Side-chain replacements in a minibinder against a Mesoplasma DnaD-domain protein

The target is a DnaD N-terminal domain-containing protein from Mesoplasma, and the sequence used here may represent just one domain of it.

Target sequence: MLIELLAKGLISKHKLLLENYKKISMNENQVMIVLLTMQFSDENKKMITPLKLSKFMNISIDTIEVELQDLVDKRLVKIKPKEIDFSQLFLKIVLLIENESLKKGETYFIQTIEKEIGWKFTIPQIEEIKDLLQNSISRQQVLDILYKHQISDYDTFLKLIGKYSNKIEKSLKFNWLEN

Starting sequence of the 68-residue minibinder: IEALRRALDRAIDRGDLPGARYLYNFFRRALDVADEADSDDPEVDSITNQVAYLYFRLMLFVHRMRQR

Modelled complex:
């Protein structure tokens, strides 16, 4: 899991930020603020201020304050008594990357089904299959259906999914308890 | 420092923008002086960090009020 790798220091925070900051509505000044603050916090344990940041940037102290305020307002950064905390920023990036990876994996799996059955789903049918995979049936159960049956149309596919589905028991009770 | 923190808390709680702006400018100047001194004394660093936090609280309050 990407969150665990980040927590273990196996993934570069600099790389994650530089490659993904546009996806979380940060501008280049804000990226520099975060990078410089992390650098200086690692080196001297002093809390970094816009005055110090301005010595390394081509923008005024007042502009840095505005950019930092924007990061706080977006809940990407939290200012604490002894540090500036960027954990929410990196959590948001990690969740976005993992969601993109899940969607890509889903799309690839559905294309694999189309290859096996020999015909293509319509766009509405693809969206219905994605909902079923998230809520009602596992990928393994779908593969079992494909192995056991020849499927010539979508209605037959849905009927077989309904037969194999155990959709009620696991998720609803745990959702309620997590709140 | 404790008296200044209490003055800051009162200014923010009451919505006293002139008082908060005065303290903000005061702390901003104090941090500039501390940065020019460039001390490596741990006790000075601790006090400077406390002042920096108070500055950030005022910065966020003043800028929030400006947006209104």
């Amino acid at each position: 899991m990407l969150i665990e790798l980040l927590a273990k220091g196996l993934i570069s925070k600099h790389k994650l930020l530089l490659e993904n900051y546009k996806k979380i509505s940060m501008n280049e000044n804000q990226v520099m603020i975060v990078l410089l603050t992390m650098q200086f916090s690692d080196e001297n344990k002093k809390m970094i201020t816009p005055l110090k940041l301005s010595k390394f940037m081509n923008i005024s102290i007042d502009t840095i304050e505005v950019e930092l305020q924007d990061l706080v307002d977006k809940r990407l950064v939290k200012i604490k008594p002894k540090e500036i905390d960027f954990s929410q920023l990196f959590l948001k990036i990690v969740l976005l990357i993992e969601n993109e990876s899940l969607k890509k994996g889903e799309t690839y799996f559905i294309q694999t089904i189309e290859k096996e059955i020999g015909w293509k789903f319509t766009i509405p049918q693809i969206e219905e299959i994605k909902d079923l995979l998230q809520n009602s049936i596992s990928r393994q159960q779908v593969l079992d259906i494909l192995y056991k049956h020849q499927i010539s149309d979508y209605d037959t596919f849905l009927k077989l999914i309904g037969k194999y589905s155990n959709k009620i028991e696991k998720s609803l009770k745990f959702n309620w308890l997590e709140n | 420092i404790e008296a200044l923190r209490r003055a800051l808390d009162r200014a923010i709680d009451r919505g006293d923008l002139p008082g908060a702006r005065y303290l903000y400018n005061f702390f901003r100047r104090a941090l500039d002086v501390a940065d020019e001194a460039d001390s490596d004394d741990p006790e000075v660093d601790s006090i400077t960090n406390q002042v920096a936090y108070l500055y950030f609280r005022l910065m966020l309050f003043v800028h929030r009020m400006r947006q209104r």

The site on the target includes a loop from Lys45 to Thr49, a helical surface between Pro50 and Asp73, and strand and loop residues from Ile79 to Ile84. It mixes hydrophobic side chains, such as Met47, Leu68 and Ile79, with lysines and the acidic Asp62 and Glu65. The binder faces it with its second and third helices and the loop between them.

All structures and outcomes here are a computer model's predictions, not measurements. Each candidate is made from, and compared with, the best design so far, called the parent sequence.

1. The replacement p.Asp35Glu, in helix 2, leaves the ranking about the same. Binder Asp35 forms a salt bridge with target Lys55. The longer glutamate keeps that bridge and also reaches target Leu51 and Lys52, but the added contact brings no evident benefit. The parent sequence stays as it is.

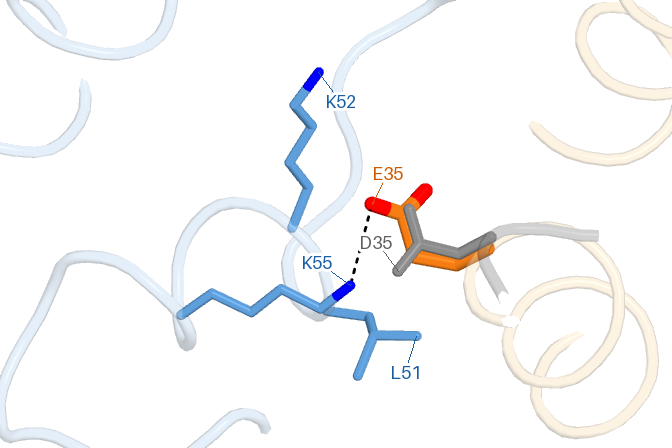
The replacement p.Asp35Glu, with the old side chain in gray, the new one in orange, and target Leu51, Lys52 and Lys55 in blue. Throughout, dashed lines are the polar contacts of just the one model drawn; some don't hold up in repeat predictions, and the text doesn't count them.

2. With p.His63Arg, in helix 3, the candidate ranks better. The histidine hydrogen-bonds to target Glu65 and lies against Glu65 and Gln69. Arginine preserves the packing and forms salt bridges with target Asp62 and Glu65, so its length and dependable positive charge probably suit this acidic patch. Although binder Met59 loses touch with target Leu68, the candidate becomes the parent sequence.

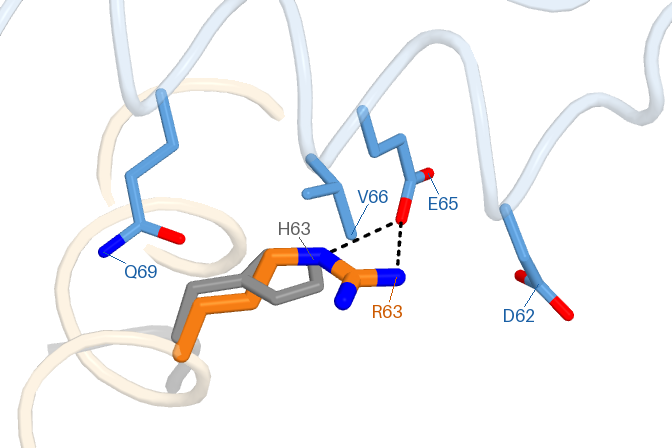
The replacement p.His63Arg beside target Asp62, Glu65, Val66 and Gln69.

3. The predicted effect of p.Asp35Leu is roughly neutral. Leucine gives up the salt bridge to target Lys55 and rests against target Leu51 and Lys52 instead. Nonpolar contact may roughly compensate for the lost charge pair. The parent sequence is unchanged.

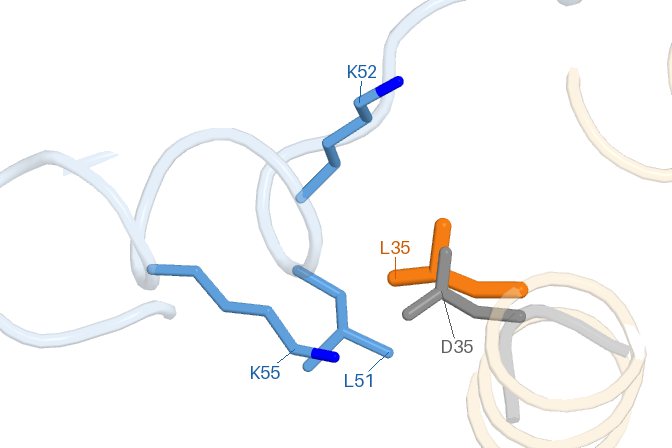
The replacement p.Asp35Leu near target Leu51, Lys52 and Lys55.

4. Combining p.Leu60Lys and p.Arg63Thr in helix 3 gives a candidate expected to be a weaker binder. Binder Leu60 touches target Gln69 and Val72, whereas lysine keeps only Gln69. Threonine at position 63 also retains only Gln69, losing the bridges to target Asp62 and Glu65. Elsewhere, binder Asn49 stops packing against target Met47. Either replacement could be responsible, and neither is kept.

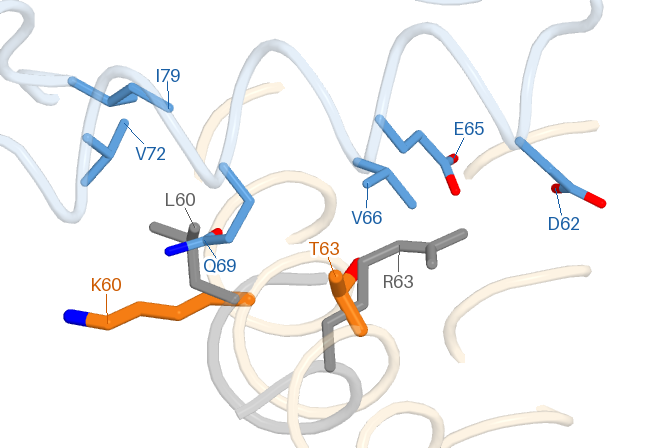
The replacements p.Leu60Lys and p.Arg63Thr with target Asp62, Glu65, Val66, Gln69, Val72 and Ile79.

5. For p.Asp32Arg, in helix 2, the predicted effect is positive. Old and new side chains both lie against target Leu51, so the contacts do not explain the gain. One possibility is that a more positive helix is better matched to the target's acidic patch. Arg32 is carried forward.

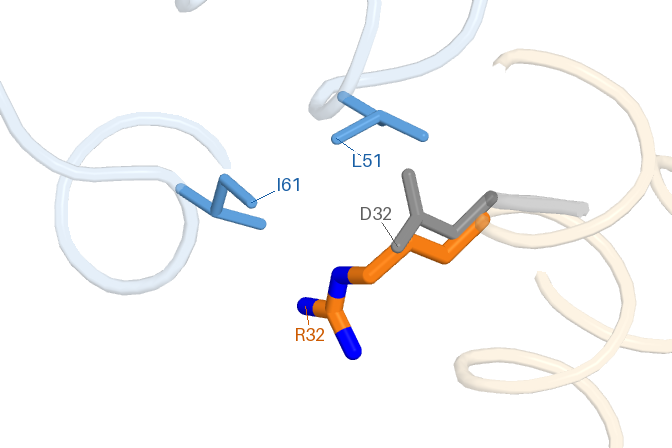
The replacement p.Asp32Arg beside target Leu51 and Ile61.

6. The candidate carrying p.Tyr24Lys, also in helix 2, ranks worse. Tyrosine both hydrogen-bonds to target Glu65 and packs against it, while lysine offers only a salt bridge. Binder Arg63 also leaves target Asp62 and Glu65 for Asp73, which suggests that the lysine competes with it for the acidic patch. New contacts from binder Phe56 and Met59 to target Leu68 do not make up the difference, and Tyr24 stays.

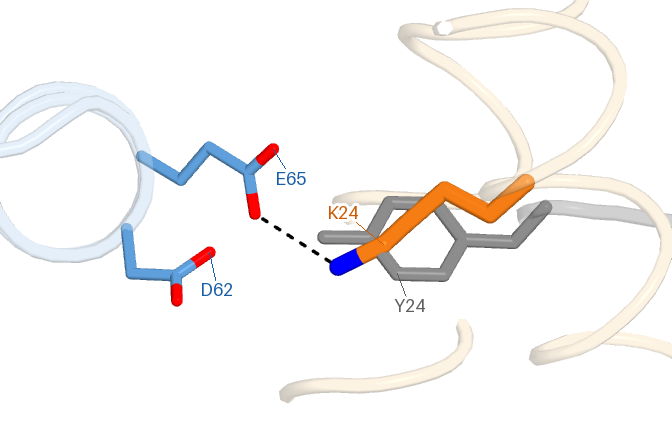
The replacement p.Tyr24Lys with target Asp62 and Glu65.

7. Reversing a charge with p.Arg63Glu has a negative predicted effect. Glutamate still touches target Gln69, but the bridges to target Asp62 and Glu65 disappear, as does a hydrogen bond from binder Gln67 to target Gln69. Binder Phe56 and Met59 again gain contact with target Leu68. An acid facing other acids is probably repelled, which fits arginine's advantage over histidine here. The parent sequence keeps Arg63.

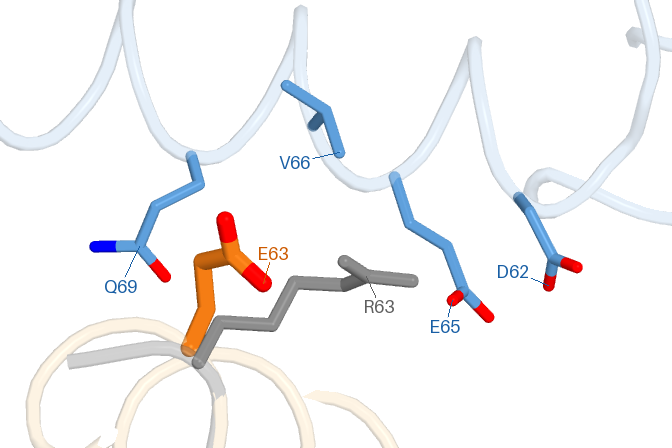
The replacement p.Arg63Glu near target Asp62, Glu65, Val66 and Gln69.

8. Together, p.Asp35Leu and p.Arg68Gln give a candidate expected to be a stronger binder. Leucine again forgoes the bridge to target Lys55, keeping contact with Leu51 and adding Lys52, while binder Phe56 gains contact with target Leu68. Binder position 68, at the C terminus, has no lasting target contact as either residue. Leu35 alone is neutral in candidate 3, but that candidate lacks Arg32, so the gain could reflect Gln68, the changed background or their combination. Both replacements enter the parent sequence.

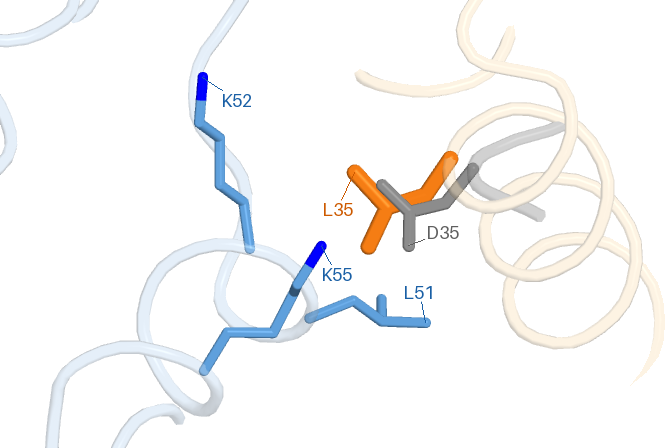
The replacement p.Asp35Leu with target Leu51, Lys52 and Lys55.

9. With p.Arg28Asn, in helix 2, the candidate ranks far worse. Binder Arg28 lies against target Ile61 and forms salt bridges with Asp62 and Glu65. The short, neutral asparagine makes no persistent contact with the target. This single change points to Arg28 as a major anchor on the acidic patch, and the arginine is retained.

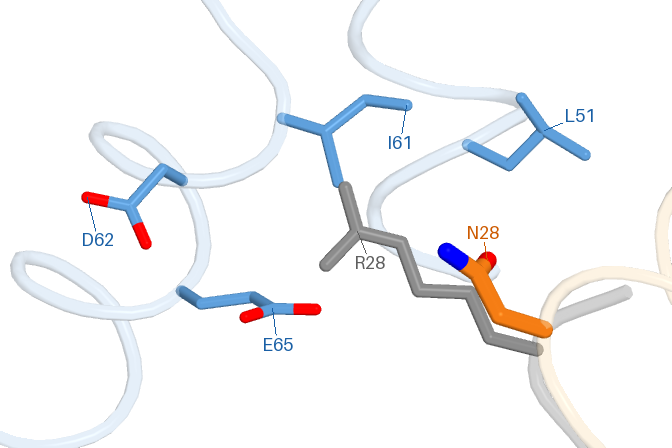
The replacement p.Arg28Asn with target Leu51, Ile61, Asp62 and Glu65.

10. The predicted effect of p.Ser39His, in the loop between helices 2 and 3, is negative. Both residues make a backbone hydrogen bond to target Lys46. However, neighboring binder Asp38 loses its salt bridge to that lysine, while binder Asn49 gains contact with target Lys46 and binder Tyr53 with target Met47. The bulkier histidine may shift the loop unfavorably. Ser39 remains.

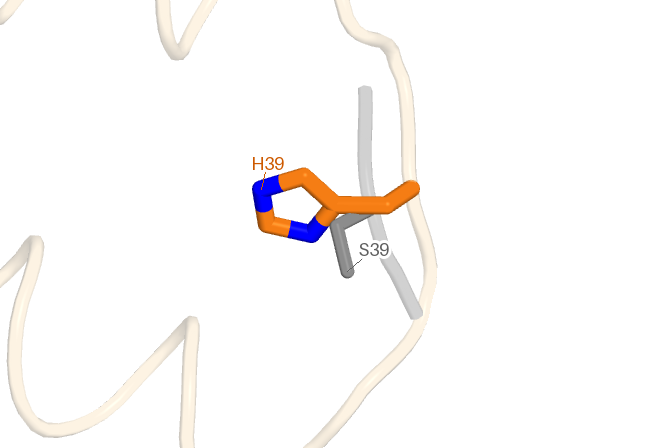
A close-up of the replacement p.Ser39His.

11. A candidate with p.Arg28Leu and p.Asp38Leu is expected to be a much weaker binder. In the parent sequence, Arg28 pairs with target Asp62 and Glu65, and the loop residue Asp38 pairs with target Lys46. The model cannot place the altered binder reliably, so its contacts cannot be described. Leucine can form none of those charge pairs, and candidate 9 suggests that losing Arg28 could be enough, but the cost at position 38 is not isolated. Both replacements are dropped.

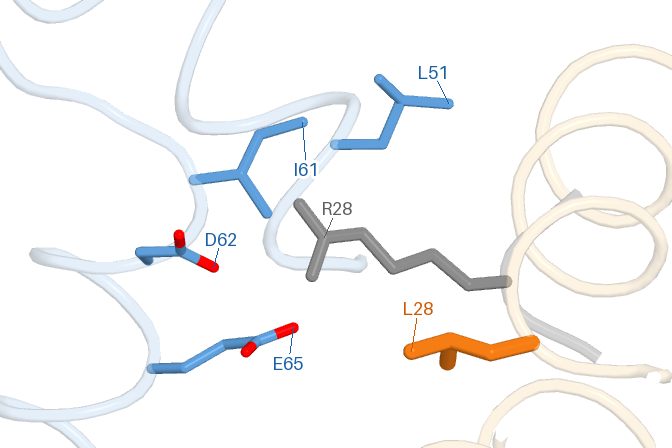
The replacement p.Arg28Leu with target Leu51, Ile61, Asp62 and Glu65.

12. Pairing p.Arg21Val in helix 2 with p.Asp45Val in helix 3 produces a candidate that ranks better. Position 21 has no stable target contact before or after. At position 45, valine keeps the packing against target Lys46 but loses the salt bridge, and binder Asp40 now pairs with that lysine. Valine may suit the lysine's hydrocarbon stem while loop acids satisfy its charge. Binder Arg63 also loses contact with target Gln69. Neither replacement can take sole credit, and both are carried forward.

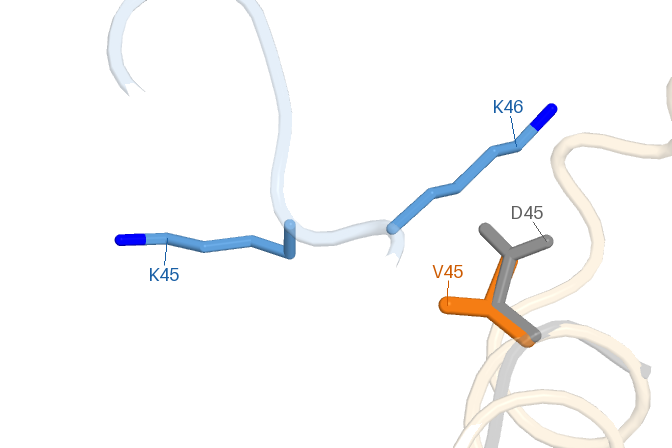
The replacement p.Asp45Val beside target Lys45 and Lys46.

13. After p.Tyr22Val, in helix 2, the ranking is essentially unchanged. Neither side chain engages the target consistently, which probably explains why the change in size is tolerated. The parent sequence keeps Tyr22.

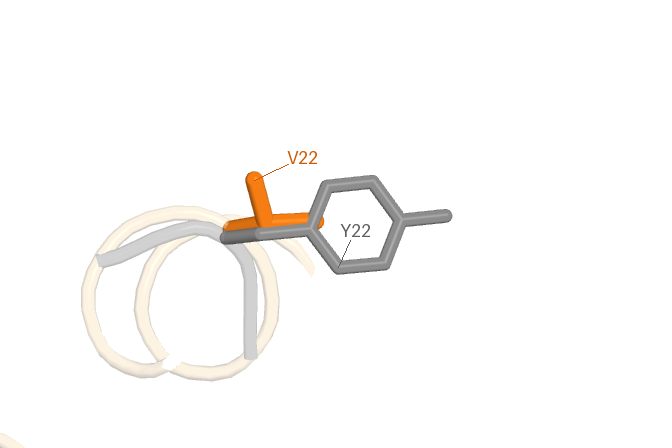
A close-up of the replacement p.Tyr22Val.

14. For p.Asn49Tyr with p.Leu60Tyr, both in helix 3, the predicted effect is strongly negative. Binder Asn49 hydrogen-bonds to the backbone of target Lys45 and Met47. Tyrosine bonds to the backbone of Lys45 and Lys46 instead, and spreads across that target loop and onto Lys82. Binder Tyr60 keeps leucine's contacts with target Gln69 and Val72 and adds a hydrogen bond to Asp73. Broader contact is thus no guarantee of a better fit: the rings may crowd the interface, or the lost Met47 backbone bond may matter. The two effects cannot be separated, and neither replacement is kept.

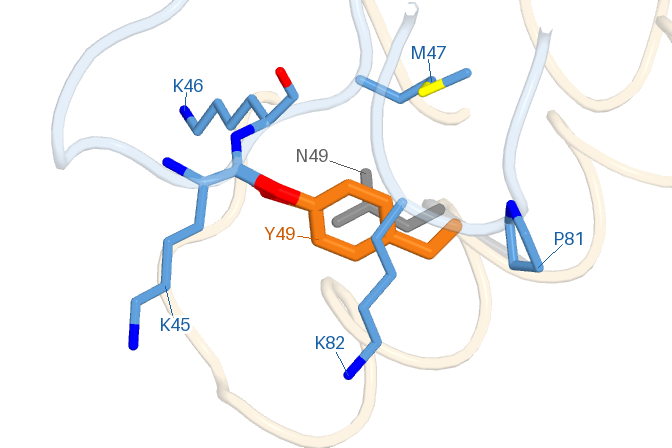
The replacement p.Asn49Tyr with target Lys45, Lys46, Met47, Pro81 and Lys82.

15. The candidate with p.Leu31Phe, in helix 2, ranks far worse. Leucine only grazes target Thr49 and Leu51, and phenylalanine holds no regular target contact. Binder Leu35 loses target Lys52, while binder Glu36 gains a bridge to target Lys55 and binder Tyr55 meets target Thr49. These shifts do not readily explain so large a drop, though the ring may disturb how the binder's helices pack. Leu31 stays.

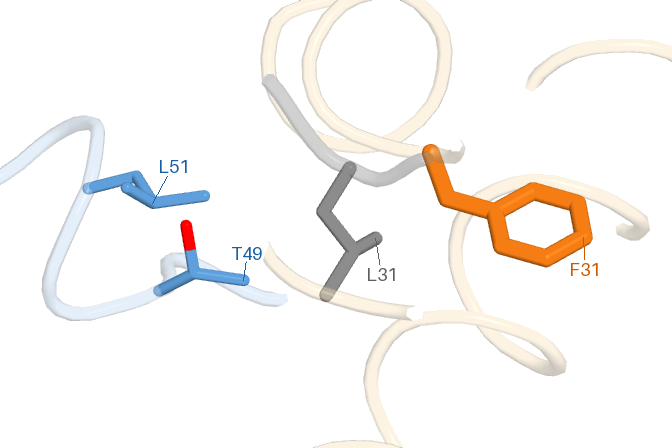
The replacement p.Leu31Phe near target Thr49 and Leu51.

The best design overall is candidate 12, which carries p.Arg21Val, p.Asp32Arg, p.Asp35Leu, p.Asp45Val, p.His63Arg and p.Arg68Gln. It ranks far better than the starting design, and its interface is predicted with confidence.

Final sequence: IEALRRALDRAIDRGDLPGAVYLYNFFRRALRVALEADSDDPEVVSITNQVAYLYFRLMLFVRRMRQQ

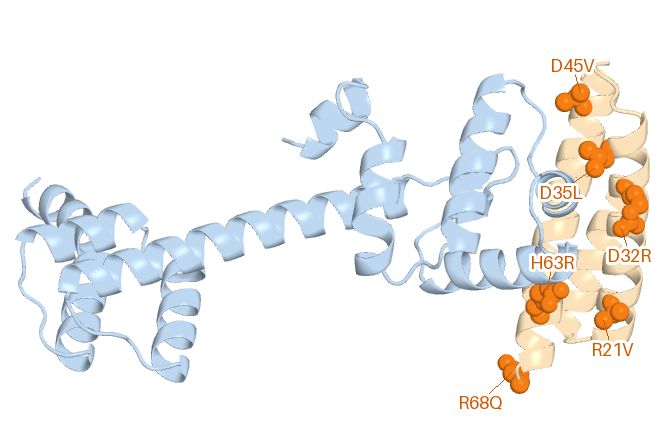
The final complex, with the target in pale blue, the binder in pale orange and side chains that differ from the start as orange spheres.

The predictions favor a binder that meets target Asp62 and Glu65 with long, positive side chains at positions 28 and 63. Binder Tyr24 and Tyr55 add hydrogen bonds to target Glu65, and at position 24 tyrosine is preferred to another positive charge. Arginine is also favored over aspartate at binder position 32.

The nonpolar part of the modelled interface centers on binder Phe56, which sits among target Met47, Pro50, Leu68, Ile79 and Ile84. Binder Ala52, Tyr53, Met59 and Leu60 extend this surface, though none of these positions is tested alone. At the target's loop, the best design uses Asn49 for backbone hydrogen bonds and surrounds target Lys46 with acids at 38 and 40, a small serine at 39 and valine at 45. Binder position 35 accepts either an acid or leucine, and position 22 tolerates valine.

The predictions argue against shortening or neutralizing binder Arg28, placing an acid at 63, or adding bulk at 31 or 39. Tyrosines at 49 and 60 together are also disfavored, as is lysine at 60 combined with threonine at 63.